The binder covered a largely helical, arginine-rich surface of its target, a pyridoxamine 5'-phosphate oxidase N-terminal domain-containing protein from Chloroflexota. Two loop aspartates added negative charge to the site.

Target sequence: MEPVATHTGGIWEAVLRFLSQRSTLTLATADEAGQPYAASLYFVHDDGLRLYFLSSPESRHTRHLLNRPEVAVTIHGEPWDWRTIQGLQLTGRADPVEDPEERARVMARYRAKFRFVEELPQALAHARLYRITPRWVRWIDNTRGFGYRVEWRLG

Starting 91-residue minibinder: MSEEERYRELARRILREVLEEEDVSAEEFKAELRRRARGMPLREFLEKIGVKYYIEIKRKARRKGYSEIESERMADKFIKMLREEYEEARR

The predicted pose of the binder on its target:
Amino acid sequence: MEPVATHTGGIWEAVLRFLSQRSTLTLATADEAGQPYAASLYFVHDDGLRLYFLSSPESRHTRHLLNRPEVAVTIHGEPWDWRTIQGLQLTGRADPVEDPEERARVMARYRAKFRFVEELPQALAHARLYRITPRWVRWIDNTRGFGYRVEWRLG
Amino acid sequence: MSEEERYRELARRILREVLEEEDVSAEEFKAELRRRARGMPLREFLEKIGVKYYIEIKRKARRKGYSEIESERMADKFIKMLREEYEEARR
């Protein structure tokens, strides 16, 4: 496996912009036997491509995380034209957010991105905030040429 | 000047403008922060005060022509400074 080439500035910023324009990610988790499971979740991100979601700790995907924090993620649009395919693939780990400063920053971003959250105070009260820390990321962008790919290894 | 110091200074400047529009002096704001810091846990303090001004700082930075990323960095520095003020008020 080759080291991921780092593309600073333009491509990284394009990925961050893409993430700002998407509302959901698909999170892949697995139970202790390795049976995969996938859930669609609203998310926000930061400059380091950490992704954050709110979920009940009783949901199936969060229960999986108790014993297997390793995850995969995809984020993409729904193109009908292969020339416009753009998407992010990511592996990493998911952990609850414990630091009050991190939580405040993320909750501010979450409320700014998803204004409807203010309408659901009880759901918010029962939700826990989780962070997905990327270890490997692949950007796919056919608008830059068929099969254009960039990869980063982040941890 | 480091990039960290630059974003802290920008955040302070934009915060002053936000406060001025609300007819709140910097001194009044700091006194209110210290009062609230002594009366509530850190998490509550950061979320009740921080979320509001995070959004307002980001919005004003965008209107002044800063990029989305720059605006978020300024607002992030505000949250860090707010935590520092909490800790200072409780010494």
């Amino acid at each position: 496996m080759e080291p991921v080439a780092t593309h600073t500035g333009g491509i990284w910023e394009a990925v961050l912009r893409f993430l700002s324009q998407r509302s959901t990610l698909t999170l892949a988790t697995a139970d202790e036997a390795g049976q995969p499971y996938a859930a669609s979740l609203y998310f926000v991100h930061d400059d380091g491509l950490r992704l954050y979601f709110l979920s009940s700790p009783e949901s199936r995907h969060t229960r999986h995380l108790l014993n297997r924090p390793e995850v995969a993620v995809t984020i993409h649009g729904e193109p009908w034209d292969w020339r416009t395919i753009q998407g992010l693939q990511l592996t990493g780990r998911a952990d609850p957010v414990e630091d009050p400063e991190e939580r405040a920053r993320v909750m501010a971003r979450y409320r700014a991105k998803f204004r409807f959250v203010e309408e659901l105070p009880q759901a918010l009260a029962h939700a826990r905030l989780y962070r997905i820390t990327p270890r490997w990321v692949r950007w796919i962008d056919n608008t830059r040429g068929f099969g254009y790919r960039v990869e980063w290894r982040l941890g | 000047m480091s990039e960290e110091e630059r974003y802290r200074e920008l955040a302070r400047r934009i915060l002053r403008e936000v406060l001025e529009e609300e007819d709140v002096s910097a001194e009044e704001f700091k006194a209110e922060l210290r009062r609230r810091a002594r009366g509530m846990p850190l998490r509550e303090f950061l979320e009740k005060i921080g979320v509001k001004y995070y959004i307002e700082i980001k919005r004003k930075a965008r209107r002044k022509g800063y990029s989305e990323i720059e605006s978020e960095r300024m607002a992030d520095k505000f949250i860090k400074m707010l935590r520092e003020e909490y800790e200072e008020a409780r010494r």

The binder's third and fourth helices lay against the target helix spanning Pro100 to Ala112. Every structure and binding outcome here came from computation, and none from measurement. Below, target residues are marked as such and all others are the binder's. Each mutant was built on the baseline, the best design up to that point.

## Mutant 1

Glu47 was swapped to Asp and Asp76 to Met. Glu47, on the third helix, had formed a salt bridge with target Arg103, and Asp76, on the fourth, another with target Arg109. One would expect this mutant to bind far more weakly than the baseline. It had no reliable binding pose and was dropped. Disturbing two charge pairs was a plausible cause, though neither swap could be singled out.

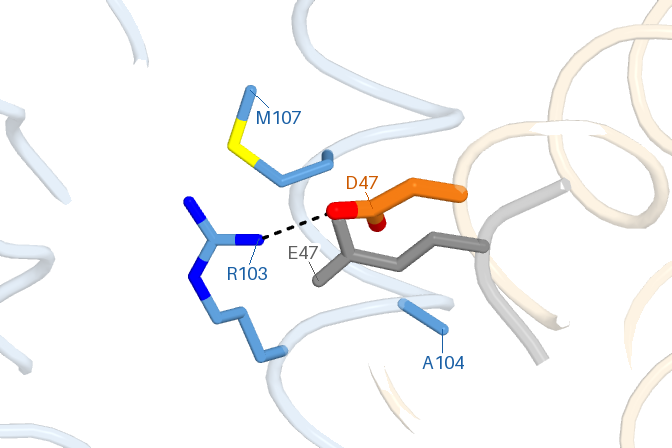
Glu47 (gray) to Asp (orange), with target Arg103, Ala104 and Met107 in blue. In every panel, a dashed line is a polar contact in that particular model; the text counts only contacts that most of the models share.

## Mutant 2

Glu47, paired with target Arg103, went to Tyr, and Ile69, resting on target Leu16, went to Ala. This binder was predicted to bind less avidly than the baseline, which stood. Its placement was uncertain, and losing the charge, the hydrophobic bulk or both might have been responsible.

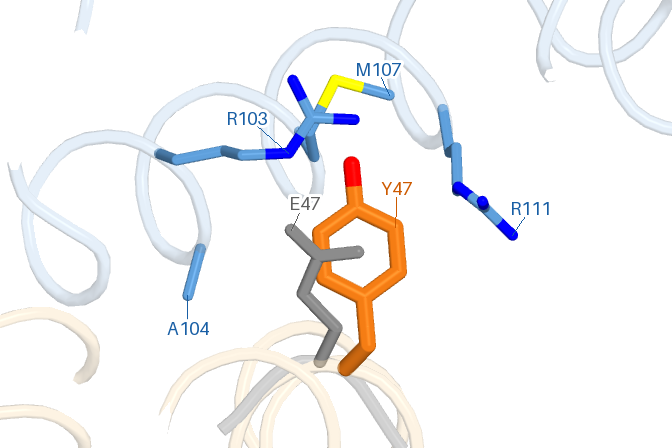
Glu47 to Tyr, overlaid on the earlier pose, with target Arg103, Ala104, Met107 and Arg111.

## Mutant 3

Ile79, on the fourth helix against target Arg105, went to Phe. Predicted binding went down, and Ile stayed. No dependable pose emerged, so poor accommodation of the larger, rigid ring was only a guess.

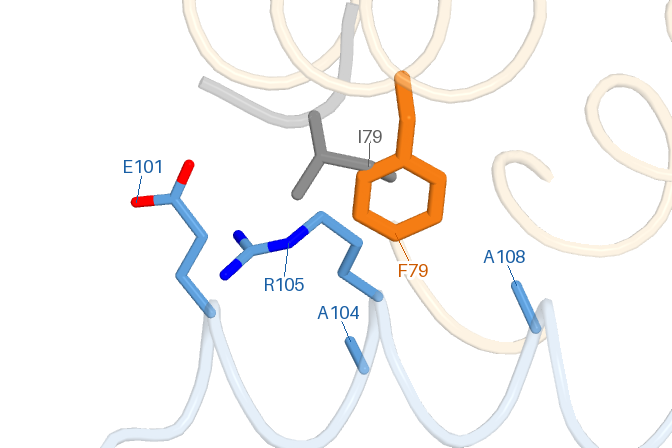
Ile79 to Phe, with target Glu101, Ala104, Arg105 and Ala108.

## Mutant 4

Glu72 went to Tyr and Arg73 to Asn. Both had faced target Asp47 from the fourth helix, Glu72 as a like charge and Arg73 as a salt-bridge partner. One would expect about equally tight binding, so the baseline was retained. Tyr72 lay against target Arg109, while Asn73 only grazed target Asp47. Relief of a repulsion may have offset the loss of an attraction.

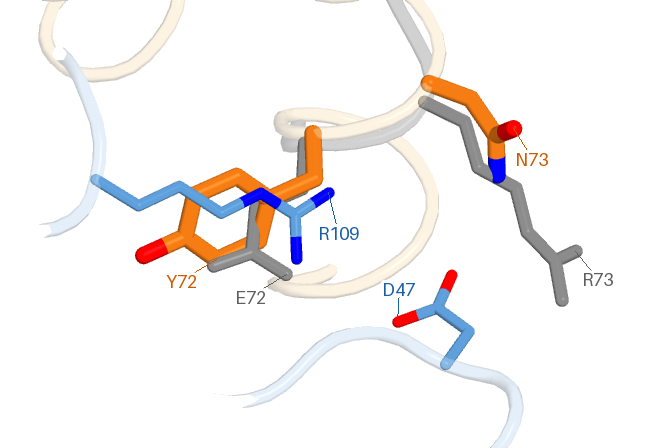
Arg73 to Asn and Glu72 to Tyr, with target Asp47 and Arg109.

## Mutant 5

Glu72, close to the like-charged target Asp47, went to Asp. This binder was predicted to bind more avidly and became the baseline. Asp72 settled against target Arg109. In this background, an acid one carbon shorter probably eased the repulsion while leaving the Arg73 salt bridge intact.

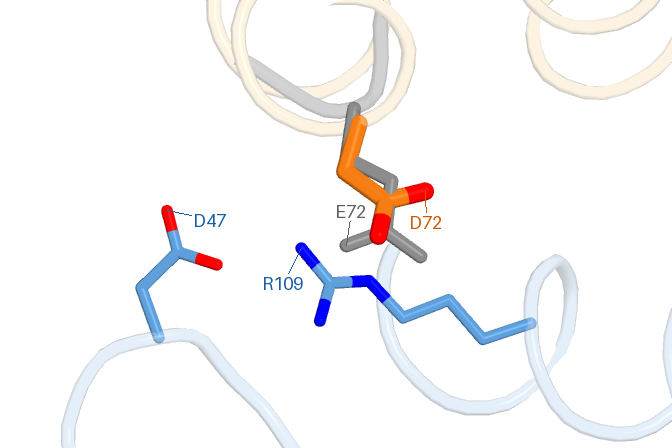
Glu72 to Asp, with target Asp47 and Arg109.

## Mutant 6

Arg43, beside the like-charged target Arg103, went to Glu, and Lys80, touching target Glu101, went to Tyr. Computed binding fell, and neither swap was kept. Tyr80 still touched target Glu101, and Glu43 bridged to target Arg103. However, Glu47 switched from that arginine to target Arg111, and Leu42 and Leu46 left target Pro100. The new charge pair may have come at the expense of better contacts.

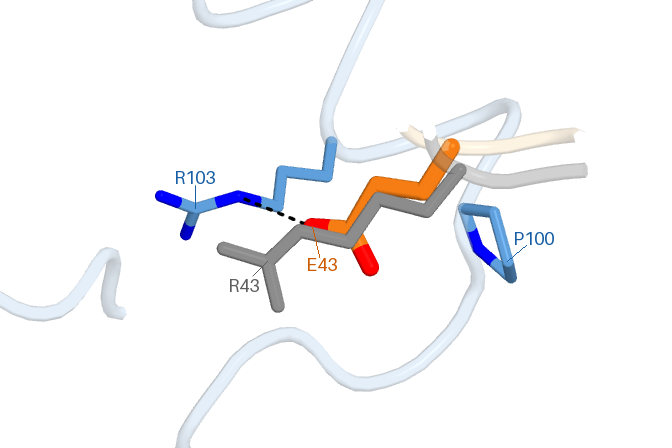
Arg43 to Glu, with target Pro100 and Arg103.

## Mutant 7

Asp76, which leaned on target Arg105 and paired with target Arg109, went to Ser. One would expect weaker binding than the baseline's, so Asp stayed. Ser76 offered target Arg109 only a hydrogen bond, and Asp72 lost touch with that arginine. A neutral hydroxyl seemed a poor substitute for a carboxylate.

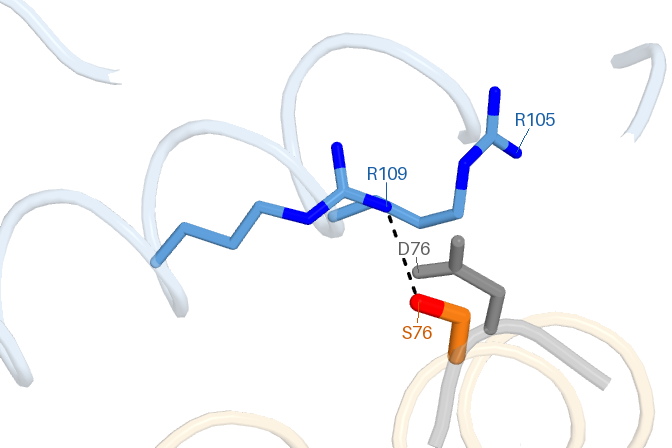
Asp76 to Ser, with target Arg105 and Arg109.

## Mutant 8

Asp76, in contact with target Arg105 and Arg109, went to Glu. The binder was predicted to bind far less avidly and was set aside. It could not be placed with confidence. Since the charge was unchanged, the position probably also required the short reach of Asp.

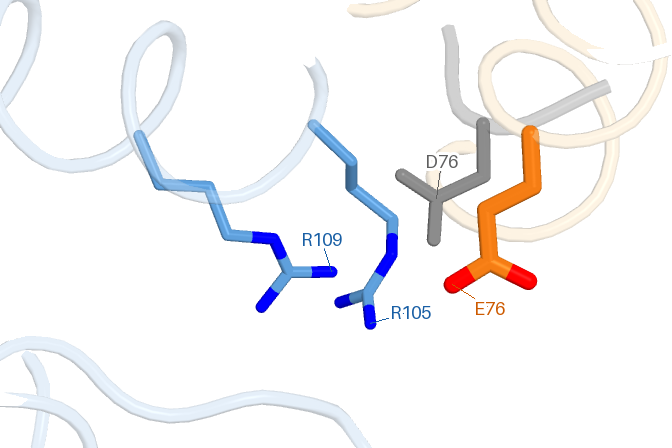
Asp76 to Glu, with target Arg105 and Arg109.

## Mutant 9

Leu46, on the third helix against target Pro100 and Glu101, went to Gly, and Lys80, also against target Glu101, went to Asn. Modelled binding dropped sharply, and the baseline held. There was no trustworthy pose. Glycine removes hydrophobic packing and can loosen a helix, but the Lys80 swap might also have contributed.

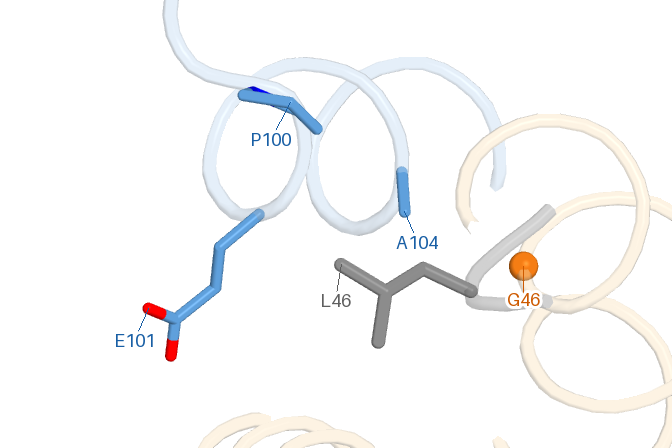
Leu46 to Gly, with target Pro100, Glu101 and Ala104.

## Mutant 10

Arg83, which bridged from the fourth helix to both target Asp99 and Glu101, went to Ile. One would expect this mutant to bind more weakly, and it was not kept. Ile83 still touched target Glu101, but both salt bridges vanished, and Leu42 and Leu46 each lost a contact. This acidic patch apparently favored a long, positive side chain.

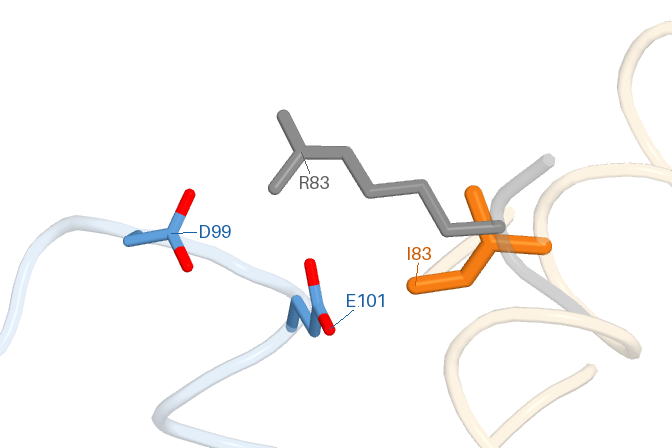
Arg83 to Ile, with target Asp99 and Glu101.

## Mutant 11

Asp72 went to Lys and Asp76 to Glu; both had contacted target Arg109. The binder was predicted to bind far less avidly than the baseline and was discarded. No reliable pose was found. Lysine might repel the arginine, but Glu76 alone had already caused a large predicted loss, leaving the role of Lys72 unclear.

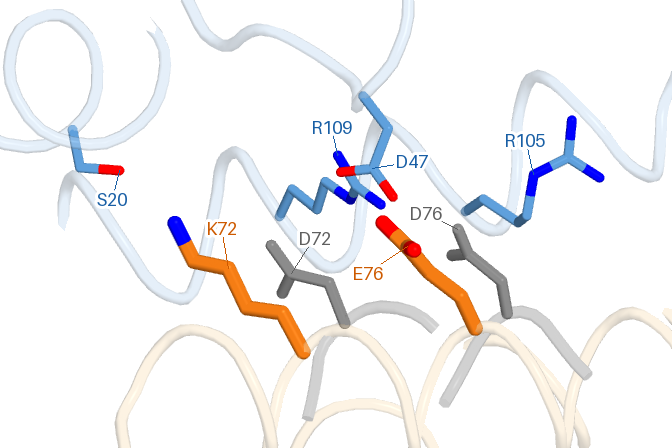
Asp76 to Glu and Asp72 to Lys, overlaid on the earlier pose, with target Ser20, Asp47, Arg105 and Arg109.

## Mutant 12

Tyr54 went to Phe and Asp72 back to Glu. Tyr54, on the third helix, had lain across target Arg105, Ala108 and Arg109, hydrogen bonding to the last, which Asp72 also touched. Predicted binding rose greatly, and both swaps entered the baseline.

Phe54 stayed against target Ala108 and Arg109, and Glu72 now formed a salt bridge with that arginine. The starting design had lacked this bridge, yet differed only by the hydroxyl on residue 54. Removing it may have freed the arginine to pair with Glu72, which would make the better acid at position 72 depend on its surroundings.

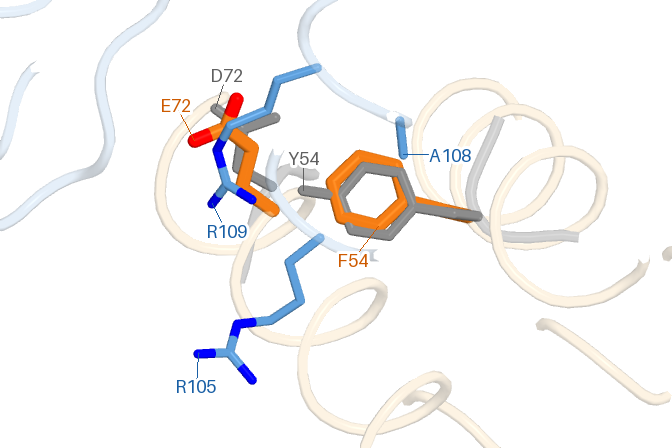
Tyr54 to Phe and Asp72 to Glu, with target Arg105, Ala108 and Arg109.

## Mutant 13

Glu47, which paired with target Arg103 and touched target Ala104, went to Gln. One would expect far weaker binding, so Glu remained. The mutant had no convincing pose. Gln is nearly the same size but neutral, which pointed to the charge as the important feature.

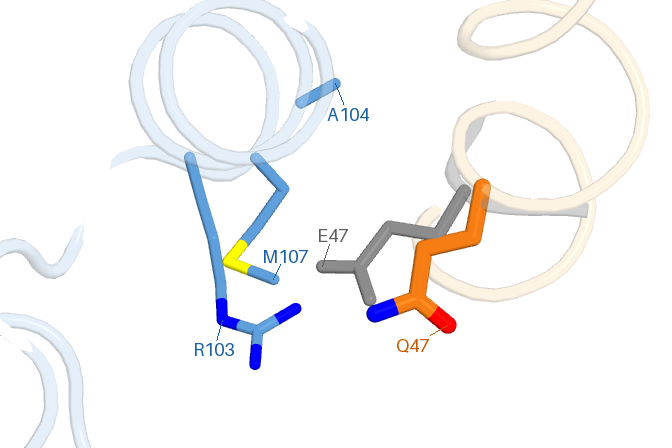
Glu47 to Gln, with target Arg103, Ala104 and Met107.

## Mutant 14

Ala75, a fourth-helix residue without lasting target contact, went to Gly. The binder was predicted to bind more avidly and became the baseline. Gly75 also stayed out of contact, but Glu72 gained packing against target Arg109 and Ile79 against target Ala104. Meanwhile Glu47 left target Ala104, and Ile69 left target Glu13. Losing the methyl perhaps let the helix settle differently, though the contacts did not clearly explain the gain.

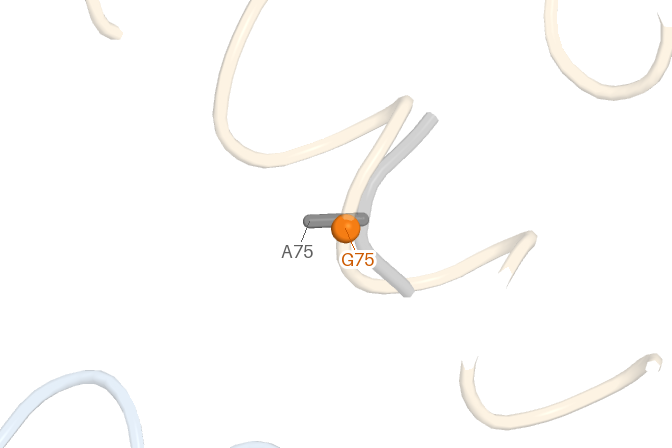
Ala75 to Gly, with no target residue near enough to draw.

## Mutant 15

Glu3, on the first helix and off the interface, went to Thr, and Glu72, salt-bridged to target Arg109, went to Gln. Computed binding fell steeply, and the baseline stood. Thr3 made no consistent contact, and Gln72 scarcely reached the arginine. The lost bridge was the likelier cause, although neither swap was tested alone.

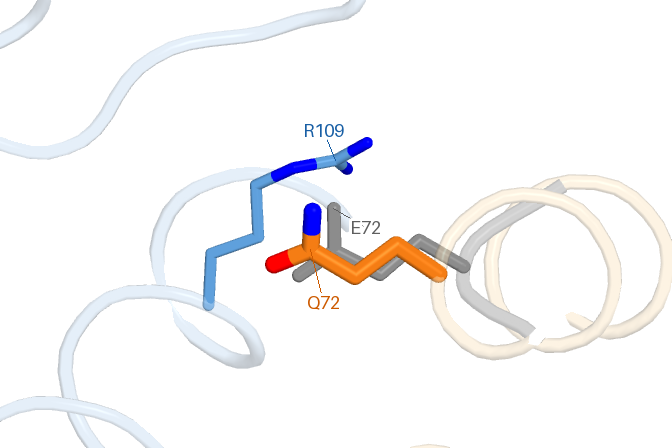
Glu72 to Gln, with target Arg109.

## Mutant 16

Glu47, still paired with target Arg103, went to Gln, this time alongside Gly75. One would again expect far weaker binding than the baseline's, and the swap was rejected. The pose was once more unresolved, strengthening the inference that this position needed its charge.

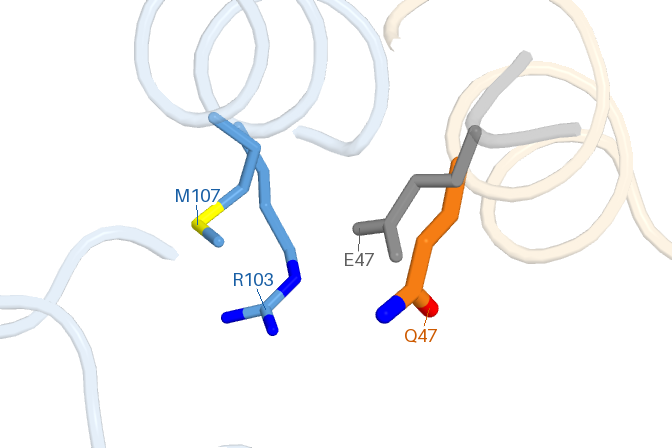
Glu47 to Gln, overlaid on the earlier pose, with target Arg103 and Met107.

## The best design and the target's preferences

Mutant 14 was the best overall, with a confidently modelled interface and far better predicted binding than the start. Its only net swaps were Tyr54 to Phe and Ala75 to Gly.

Final sequence: MSEEERYRELARRILREVLEEEDVSAEEFKAELRRRARGMPLREFLEKIGVKYFIEIKRKARRKGYSEIESERMGDKFIKMLREEYEEARR

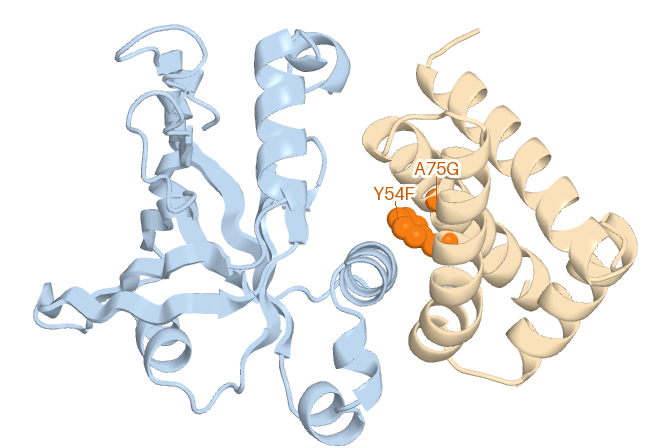
The final complex, with the target pale blue, the binder pale orange and the changed side chains as orange spheres.

The predictions favored acids of the right length facing the target's arginines: Glu47 for target Arg103, and Asp76 and Glu72 for target Arg109. Glu72 did best with Phe at position 54, and Gly was preferred to Ala at 75. The target's acids were matched by arginines, with Arg83 at target Asp99 and Glu101, and Arg73, never tested alone, at target Asp47. Leu42, Leu46, Val51, Phe54, Ile69 and Ile79 supplied the nonpolar packing.

The predictions argued against neutralizing positions 47, 76, 83 and probably 72, lengthening Asp76, or enlarging Ile79 to Phe. On the weaker evidence of paired swaps, they also discouraged shortening Glu47, trimming Leu46 or Ile69, replacing Lys80 and reversing the charge of Arg43.